A tyrosine on one strand of the target lay at the heart of the binding site, where two helices of the starting design met its ring. The target was the transcriptional initiation protein Tat from Dermacoccus, and the design was a 69-residue minibinder. All structures and binding effects described here, however plausible, were computed rather than measured.

Target sequence: MSRRSFLGNTSKVAVGTALATSALGAVSVGAASSASASVTSASARRVVSSASSRRGAPYVYGAAGPWRFDCSGLTSWSYRQVGRSIPRTANQQYRASYRVSRASARPGDLAFLTSGGYAYHAAVYAGNGMVWHAPRPGSRVQLARAGSSYRFGRV

Starting binder: MKKFENLEEAMHEMWLTAERLIKKGVKTLKELKKEAKKEFSDFSSKEFEYLFNIFMKMDRKRLKEKIKF

This is the structural model for those sequences.
Amino acid sequence: MSRRSFLGNTSKVAVGTALATSALGAVSVGAASSASASVTSASARRVVSSASSRRGAPYVYGAAGPWRFDCSGLTSWSYRQVGRSIPRTANQQYRASYRVSRASARPGDLAFLTSGGYAYHAAVYAGNGMVWHAPRPGSRVQLARAGSSYRFGRV
Amino acid sequence: MKKFENLEEAMHEMWLTAERLIKKGVKTLKELKKEAKKEFSDFSSKEFEYLFNIFMKMDRKRLKEKIKF
Repeated sequence: MSRRSFLGNTSKVAVGTALATSALGAVSVGAASSASASVTSASARRVVSSASSRRGAPYVYGAAGPWRFDCSGLTSWSYRQVGRSIPRTANQQYRASYRVSRASARPGDLAFLTSGGYAYHAAVYAGNGMVWHAPRPGSRVQLARAGSSYRFGRV
Repeated sequence: MKKFENLEEAMHEMWLTAERLIKKGVKTLKELKKEAKKEFSDFSSKEFEYLFNIFMKMDRKRLKEKIKF
């Protein structure tokens, strides 16, 4: 369905280009970026639902799904479910994200614990002061309160 | 100093070290820190203190169940 409407057997590129001229090149990406902002909202919801769908999965260092995770493995796997690639480690994710205040944080944002400017933990913000995370060896993916030390980032 | 480029890995190694030491009979936080430092001899004292403090903060609840602070 999406391929048919996107590619259209009607090679009249005006369809894609009517939106933004064109998906053919980086330029039409502007209009696609607007559509991506809309999809990004749906993607944010799916990031959270992807993380929550793994509740109970065991923590395993180095794992990034689909059934075992470390902290940044859960965040990276969750974003991959919506076609978004984010860096593998918590600190890389932290440094690649835009800072977001706690008051502005929304479901799907990343939440980090940091020390001395380095992130040592990453989670998916679920909204309402809660995060989905795989916190440590011997634990499982779980919903937990985002304590006051969490810092937020948007990708 | 590049030892914290993968802080998650260092934390994992610390967690494994702490569990092993506790199973061998370590009873206090002071003893745990002292023994763990021997296992991290390639870290400077400052680097070890940094890593151990993050580890303790992250795992404080479980540590208090197993050893005396």

Binder Leu7 in helix 1, with Ile54 and Met58 in helix 3, surrounded that tyrosine, Tyr120. Each mutant was made from the best design so far, termed the baseline.

## Mutant 1: N6D+M58F

The N6D+M58F mutant's predicted affinity increased greatly, and it became the baseline. Met58 had rested against target Tyr120 and His121. In a shifted pose, Phe58 kept both, reached Leu113, Pro135 and Arg136, and hydrogen-bonded through its backbone to Arg136. Loop position 6 merely lost glancing contacts with target Tyr61 and Thr89. The broad ring probably filled the site better than methionine, although neither swap was tested alone.

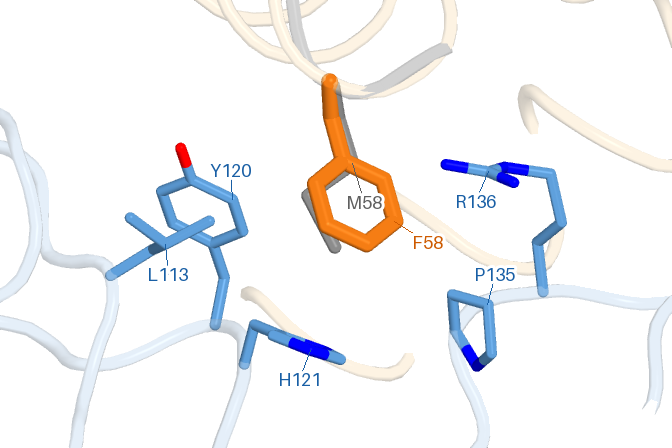
M58F, with the old binder laid onto the new pose, showing the old side chain in gray, the new in orange, and target Leu113, Tyr120, His121, Pro135 and Arg136 in blue. Each close-up shows one of several predicted models, with close polar atoms joined by dashes; the text follows the consensus of the predictions, so the two can differ.

## Mutant 2: E8D+E39S

The binder was changed by E8D+E39S, and severe impairment of predicted binding followed. No reliable pose emerged. Glu8 had lain against target Cys71 and Tyr120 while hydrogen-bonding to Ser72 and the Ala90 backbone. Aspartate keeps the charge but may have been too short for these bonds. Glu39, in helix 2, had no stable target contact.

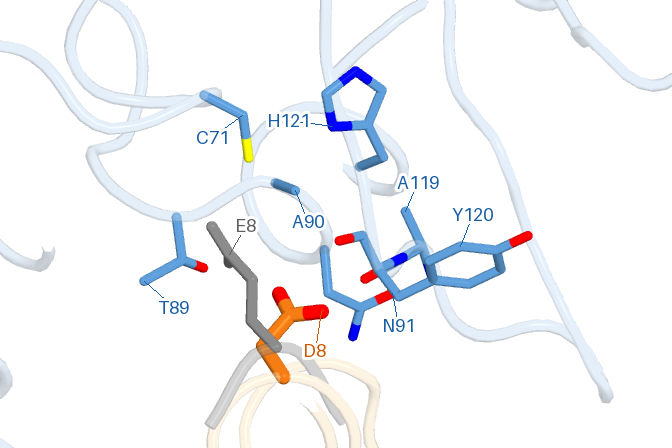
E8D laid onto the earlier pose, near target Cys71, Ala90 and Tyr120.

## Mutant 3: M56V+K57H

When M56V+K57H was introduced into the baseline, modelled binding improved, and both swaps were kept. Neither helix 3 position engaged the target steadily before or after, so the contacts did not explain the gain.

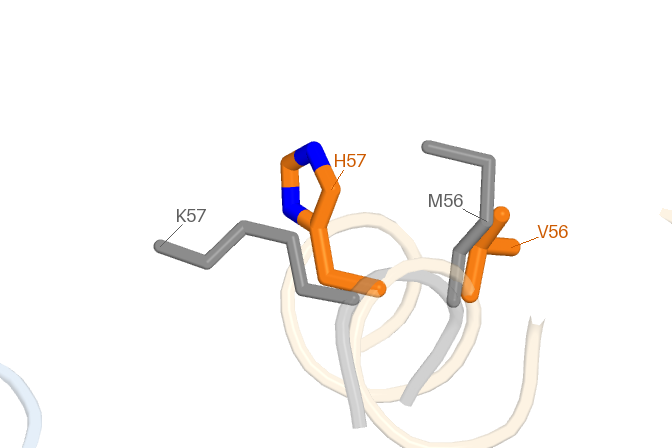
M56V+K57H, with no target residue near enough to draw.

## Mutant 4: E13A+D59N

E13A+D59N appeared highly unfavorable to predicted binding. The binder could no longer be placed with confidence. Glu13, in helix 1, had touched the target's Leu7, and Asp59, in helix 3, had formed a salt bridge with target Arg136. Neutral asparagine cannot preserve that charge pairing, though the shortening at position 13 may also have mattered.

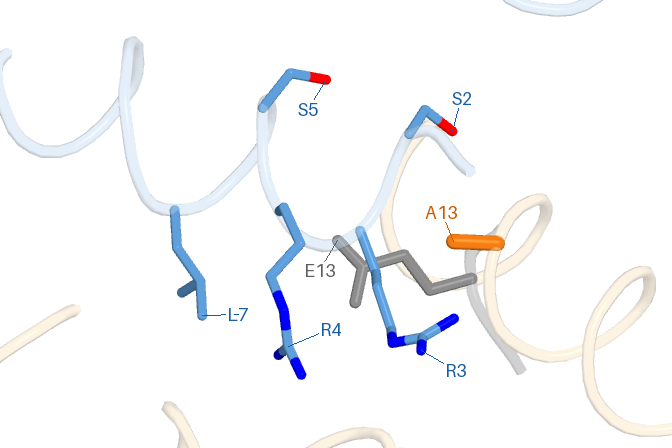
E13A beside target Arg3, Arg4 and Leu7.

## Mutant 5: E9M+I54R

Carrying E9M+I54R, the binder was predicted to bind far worse than the baseline. In helix 1, Met9 traded glutamate's hydrogen bond to the target's Gly8 backbone for packing against Phe6 and Tyr61. Arg54 kept target Ser115 but lost Tyr120, suggesting that a long, charged chain fitted poorly there. The pose moved, and despite new contacts elsewhere, binder Tyr50 and Phe58 lost their respective hydrogen bonds to the target's Ser115 backbone and Arg136.

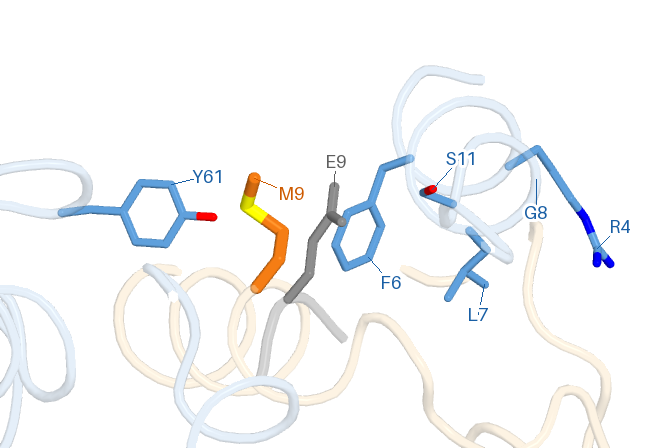
E9M beside target Phe6, Gly8 and Tyr61.

## Mutant 6: L7Y+F40Y

The computed affinity of L7Y+F40Y decreased sharply, leaving no dependable pose. Binder Leu7 had nestled against target Tyr118 and Tyr120, where a larger, rigid ring may not have fitted. Loop residue Phe40 had made no lasting target contact.

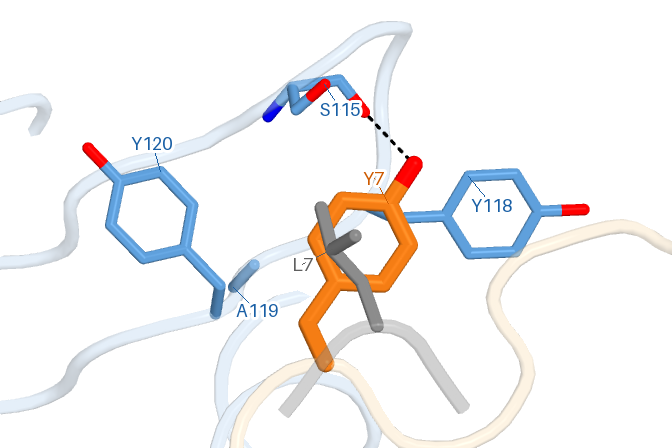
L7Y near target Ser115, Tyr118 and Tyr120.

## Mutant 7: E9L+L16F

The swaps E9L+L16F brought a large impairment in modelled binding. Leu9 touched target Tyr61 but gave up the hydrogen bond to Gly8, while Phe16 reached target Pro137 from a previously unengaged helix 1 position. The added hydrophobic contact apparently did not compensate for the lost polar one.

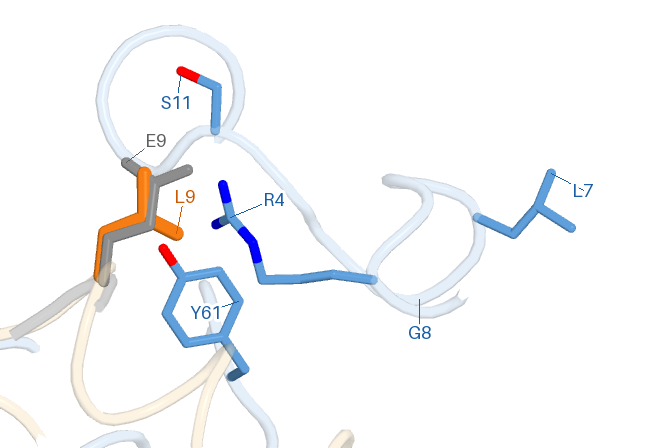
E9L near target Arg4, Gly8 and Tyr61.

## Mutant 8: E9H+F58I

Introducing E9H+F58I greatly weakened predicted binding, and the pose became uncertain. Branched isoleucine probably could not span the target surface from Leu113 to Pro135 as Phe58 had. However, the glutamate that bonded to target Gly8 was removed at the same time.

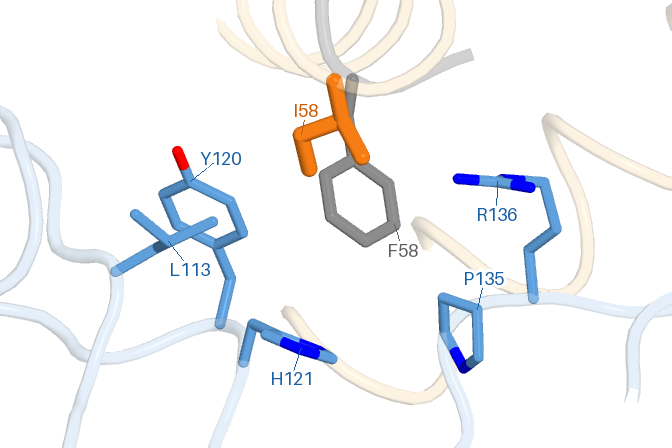
F58I among target Leu113, Tyr120, His121, Pro135 and Arg136.

## Mutant 9: E5K+W15K

Placed in the baseline, E5K+W15K seemed strongly unfavorable to computed binding. No convincing pose was found. Loop residue Glu5 had leaned on target Tyr118, and Trp15, in helix 1, on Pro137. Aromatic faces pack well against proline, so losing the indole was a plausible cause, as was the charge reversal at position 5.

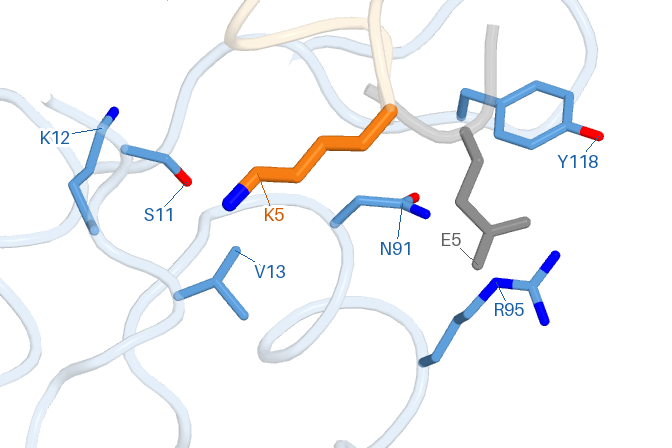
E5K laid onto the earlier pose, near target Lys12, Arg95 and Tyr118.

## Mutant 10: E9L+D59E

With E9L+D59E, the binder was expected to bind much worse than the baseline. Leu9 exchanged the bond to target Gly8 for contact with Phe6 and Tyr61. Glu59 retained the salt bridge to target Arg136 and also packed against it, but the pose shifted and binder Phe58 lost its hold on that arginine. Preserving the charge pair was evidently insufficient.

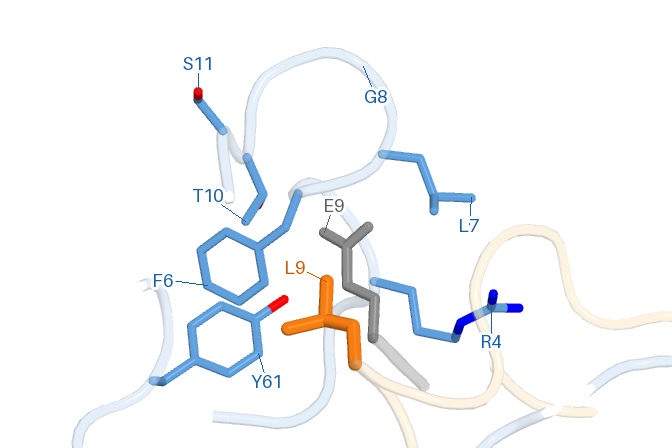
E9L beside target Phe6, Gly8 and Tyr61.

## Mutant 11: E5S+H12I

The E5S+H12I mutant's predicted affinity fell steeply. Ser5 let go of target Tyr118, whereas Ile12, in helix 1, kept histidine's contact with Tyr61 and added Pro137. The binder settled differently and lost the Phe58 backbone bond to target Arg136, so the new packing may have come at the expense of the existing fit.

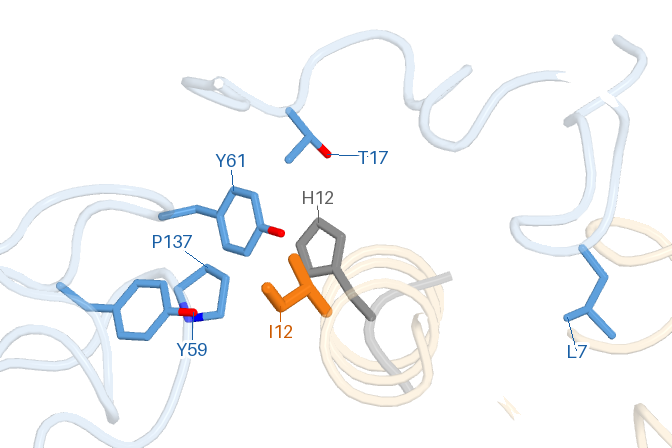
H12I near target Tyr59, Tyr61 and Pro137.

## Mutant 12: M1S+E9A

The binder received M1S+E9A, and its modelled binding was heavily impaired. Position 1 had no steady partner in either form. Ala9 could not supply the bond to target Gly8 and only grazed Phe6 and Tyr61. In the altered pose, binder Leu7 left target Tyr118 and binder Phe58 left Arg136, suggesting that Glu9 had helped to orient the binder.

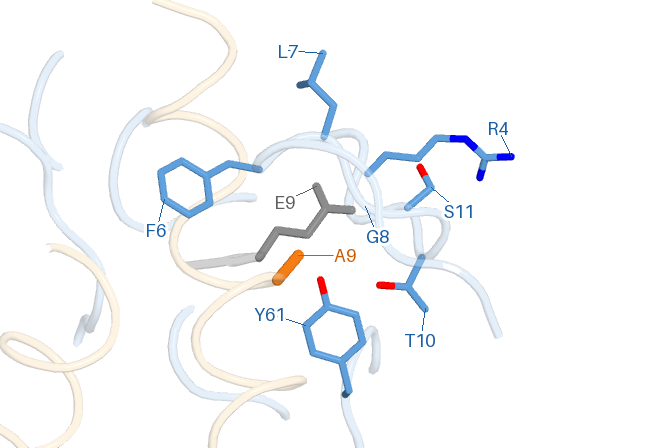
E9A beside target Phe6, Gly8 and Tyr61.

## Mutant 13: T17V+I54V

When T17V+I54V was introduced, predicted binding was essentially unchanged, and the baseline was retained. Val54 preserved isoleucine's contacts with target Ser115 and Tyr120, so a slightly smaller branched chain seemed adequate. Position 17, in helix 1, remained unengaged.

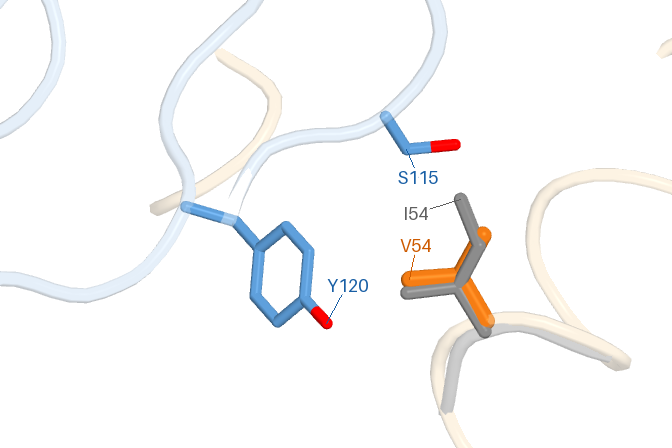
I54V against target Ser115 and Tyr120.

## Mutant 14: E5K+W15Q

E5K+W15Q appeared very unfavorable to modelled binding and yielded no trustworthy pose. Glutamine, like lysine, lacks the broad face that Trp15 had offered target Pro137. Because E5K accompanied both tryptophan swaps, its effect near target Tyr118 could not be separated from theirs.

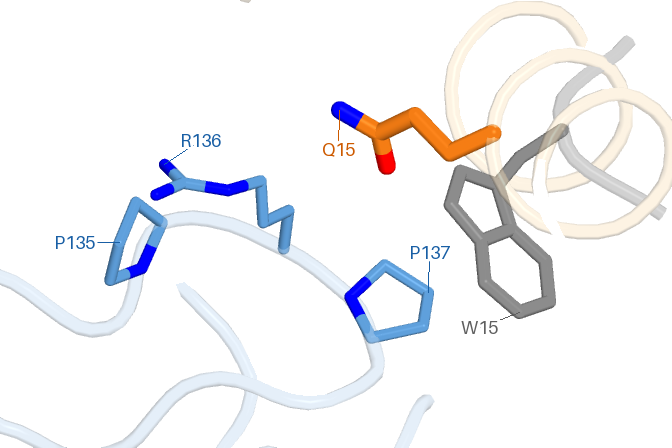
W15Q near target Pro135, Arg136 and Pro137.

## Mutant 15: L7F+F58M

Carrying L7F+F58M, the binder was computed to bind far worse, and its placement was unresolved. Restoring Met58 presumably surrendered the ring's reach to target Leu113 and Pro135. Phe7, like tyrosine before it, may also have crowded target Tyr118 and Tyr120.

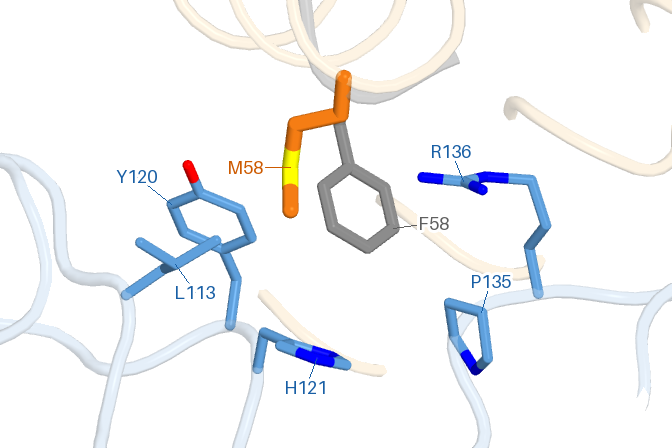
F58M laid onto the earlier pose, among target Leu113, Tyr120, His121, Pro135 and Arg136.

## Mutant 16: Y50T+R62W

The predicted affinity of Y50T+R62W increased, making it the new baseline. Both swaps lay in helix 3. Tyr50 had hydrogen-bonded to target Ser115 and Gly116, whereas Thr50 only brushed Ser115. Neither Arg62 in the preceding baseline nor Trp62 held a steady contact. Binder Glu8 gained packing against target Ala90, and Phe58 lost its packing against Arg136. These changes did not readily explain the improvement.

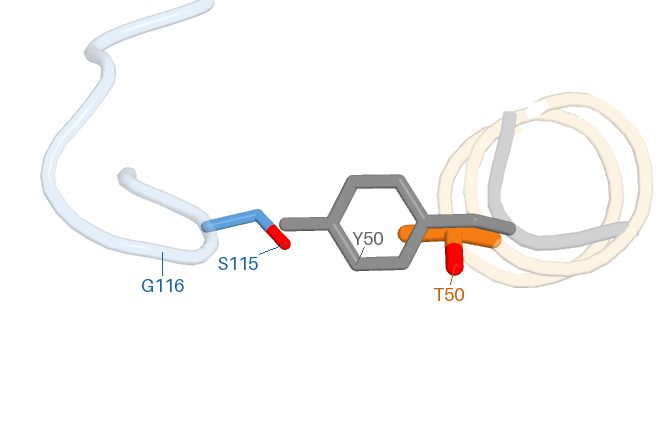
Y50T beside target Ser115 and Gly116.

## Mutant 17: L16G+I54F

The new baseline was changed by L16G+I54F, with severe impairment of predicted binding. No pose could be assigned confidently. Phenylalanine may have been too bulky beside target Ser115 and Tyr120, where isoleucine and valine had fitted. Leu16 had no persistent target contact, but glycine could have destabilized helix 1.

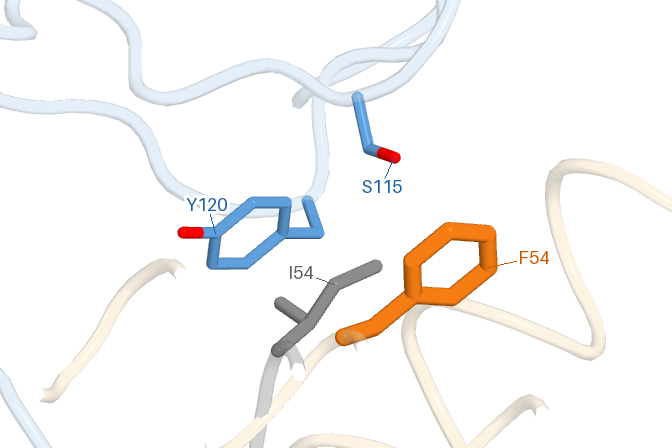
I54F near target Ser115 and Tyr120.

## Mutant 18: L7M+E9W

When L7M+E9W entered the baseline, computed binding was greatly weakened. Met7 kept target Tyr118 and Tyr120, adding Ser115 and a backbone hydrogen bond to Tyr118. Trp9 rested on target Tyr61, which Glu9 by then only skimmed, so a lost Gly8 bond could not be the explanation. The cost more likely lay in the displaced pose, which parted binder Glu5 from target Tyr118 and broke the Phe58 backbone bond to Arg136.

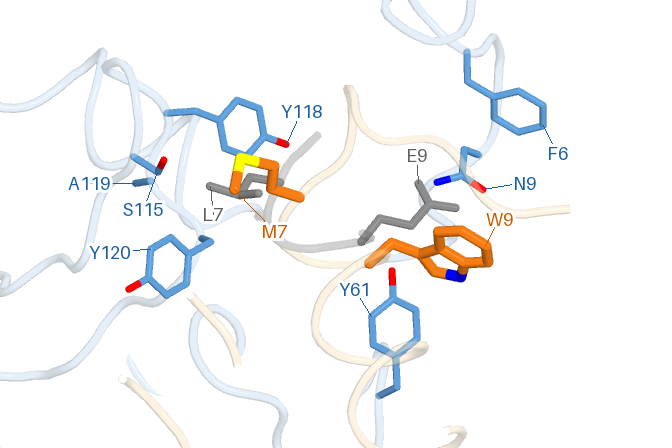
L7M+E9W near target Tyr61, Ser115, Tyr118 and Tyr120.

## The resulting design

The best design was mutant 16, which carried N6D+Y50T+M56V+K57H+M58F+R62W. It had a confidently modelled interface and was predicted to bind far better than the starting binder.

Final binder: MKKFEDLEEAMHEMWLTAERLIKKGVKTLKELKKEAKKEFSDFSSKEFETLFNIFVHFDRKWLKEKIKF

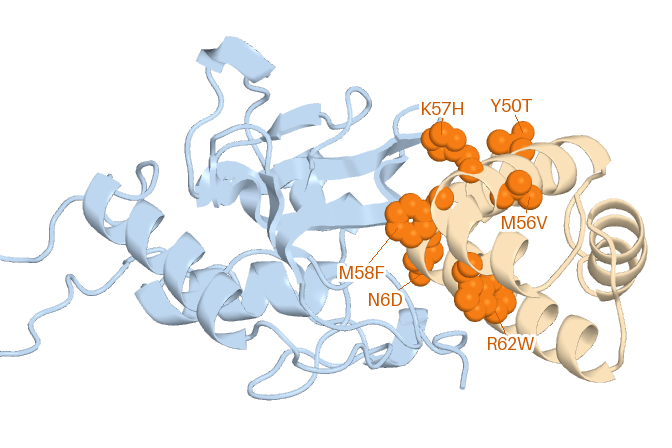
The final complex, with the target in pale blue, the binder in pale orange and the side chains that differ from the start as orange spheres.

Because every mutant paired two swaps, preferences at single positions remained inferences. Around target Tyr120, the predictions favored hydrophobic packing: an aromatic ring at binder position 58, leucine at 7 and a compact branched chain at 54, with Met11 alongside. Binder Phe4 and Glu5 covered target Tyr118, His12 met target Tyr61, and Trp15 lay against target Pro137. The favored polar groups were acidic, with binder Glu8 reaching target Ser72 and the Ala90 backbone, and binder Glu13 and Asp59 pairing with target Arg4 and Arg136, respectively.

The predictions disfavored mutants with aromatic rings at binder position 7, bulky or charged chains at 54, a shorter acid at 8, or any tested replacement of Glu5, Glu9, Trp15 or Phe58. Added contacts were no guarantee of better predicted binding, and were best avoided when they shifted the pose and cost the hydrogen bond between the binder's Phe58 backbone and target Arg136.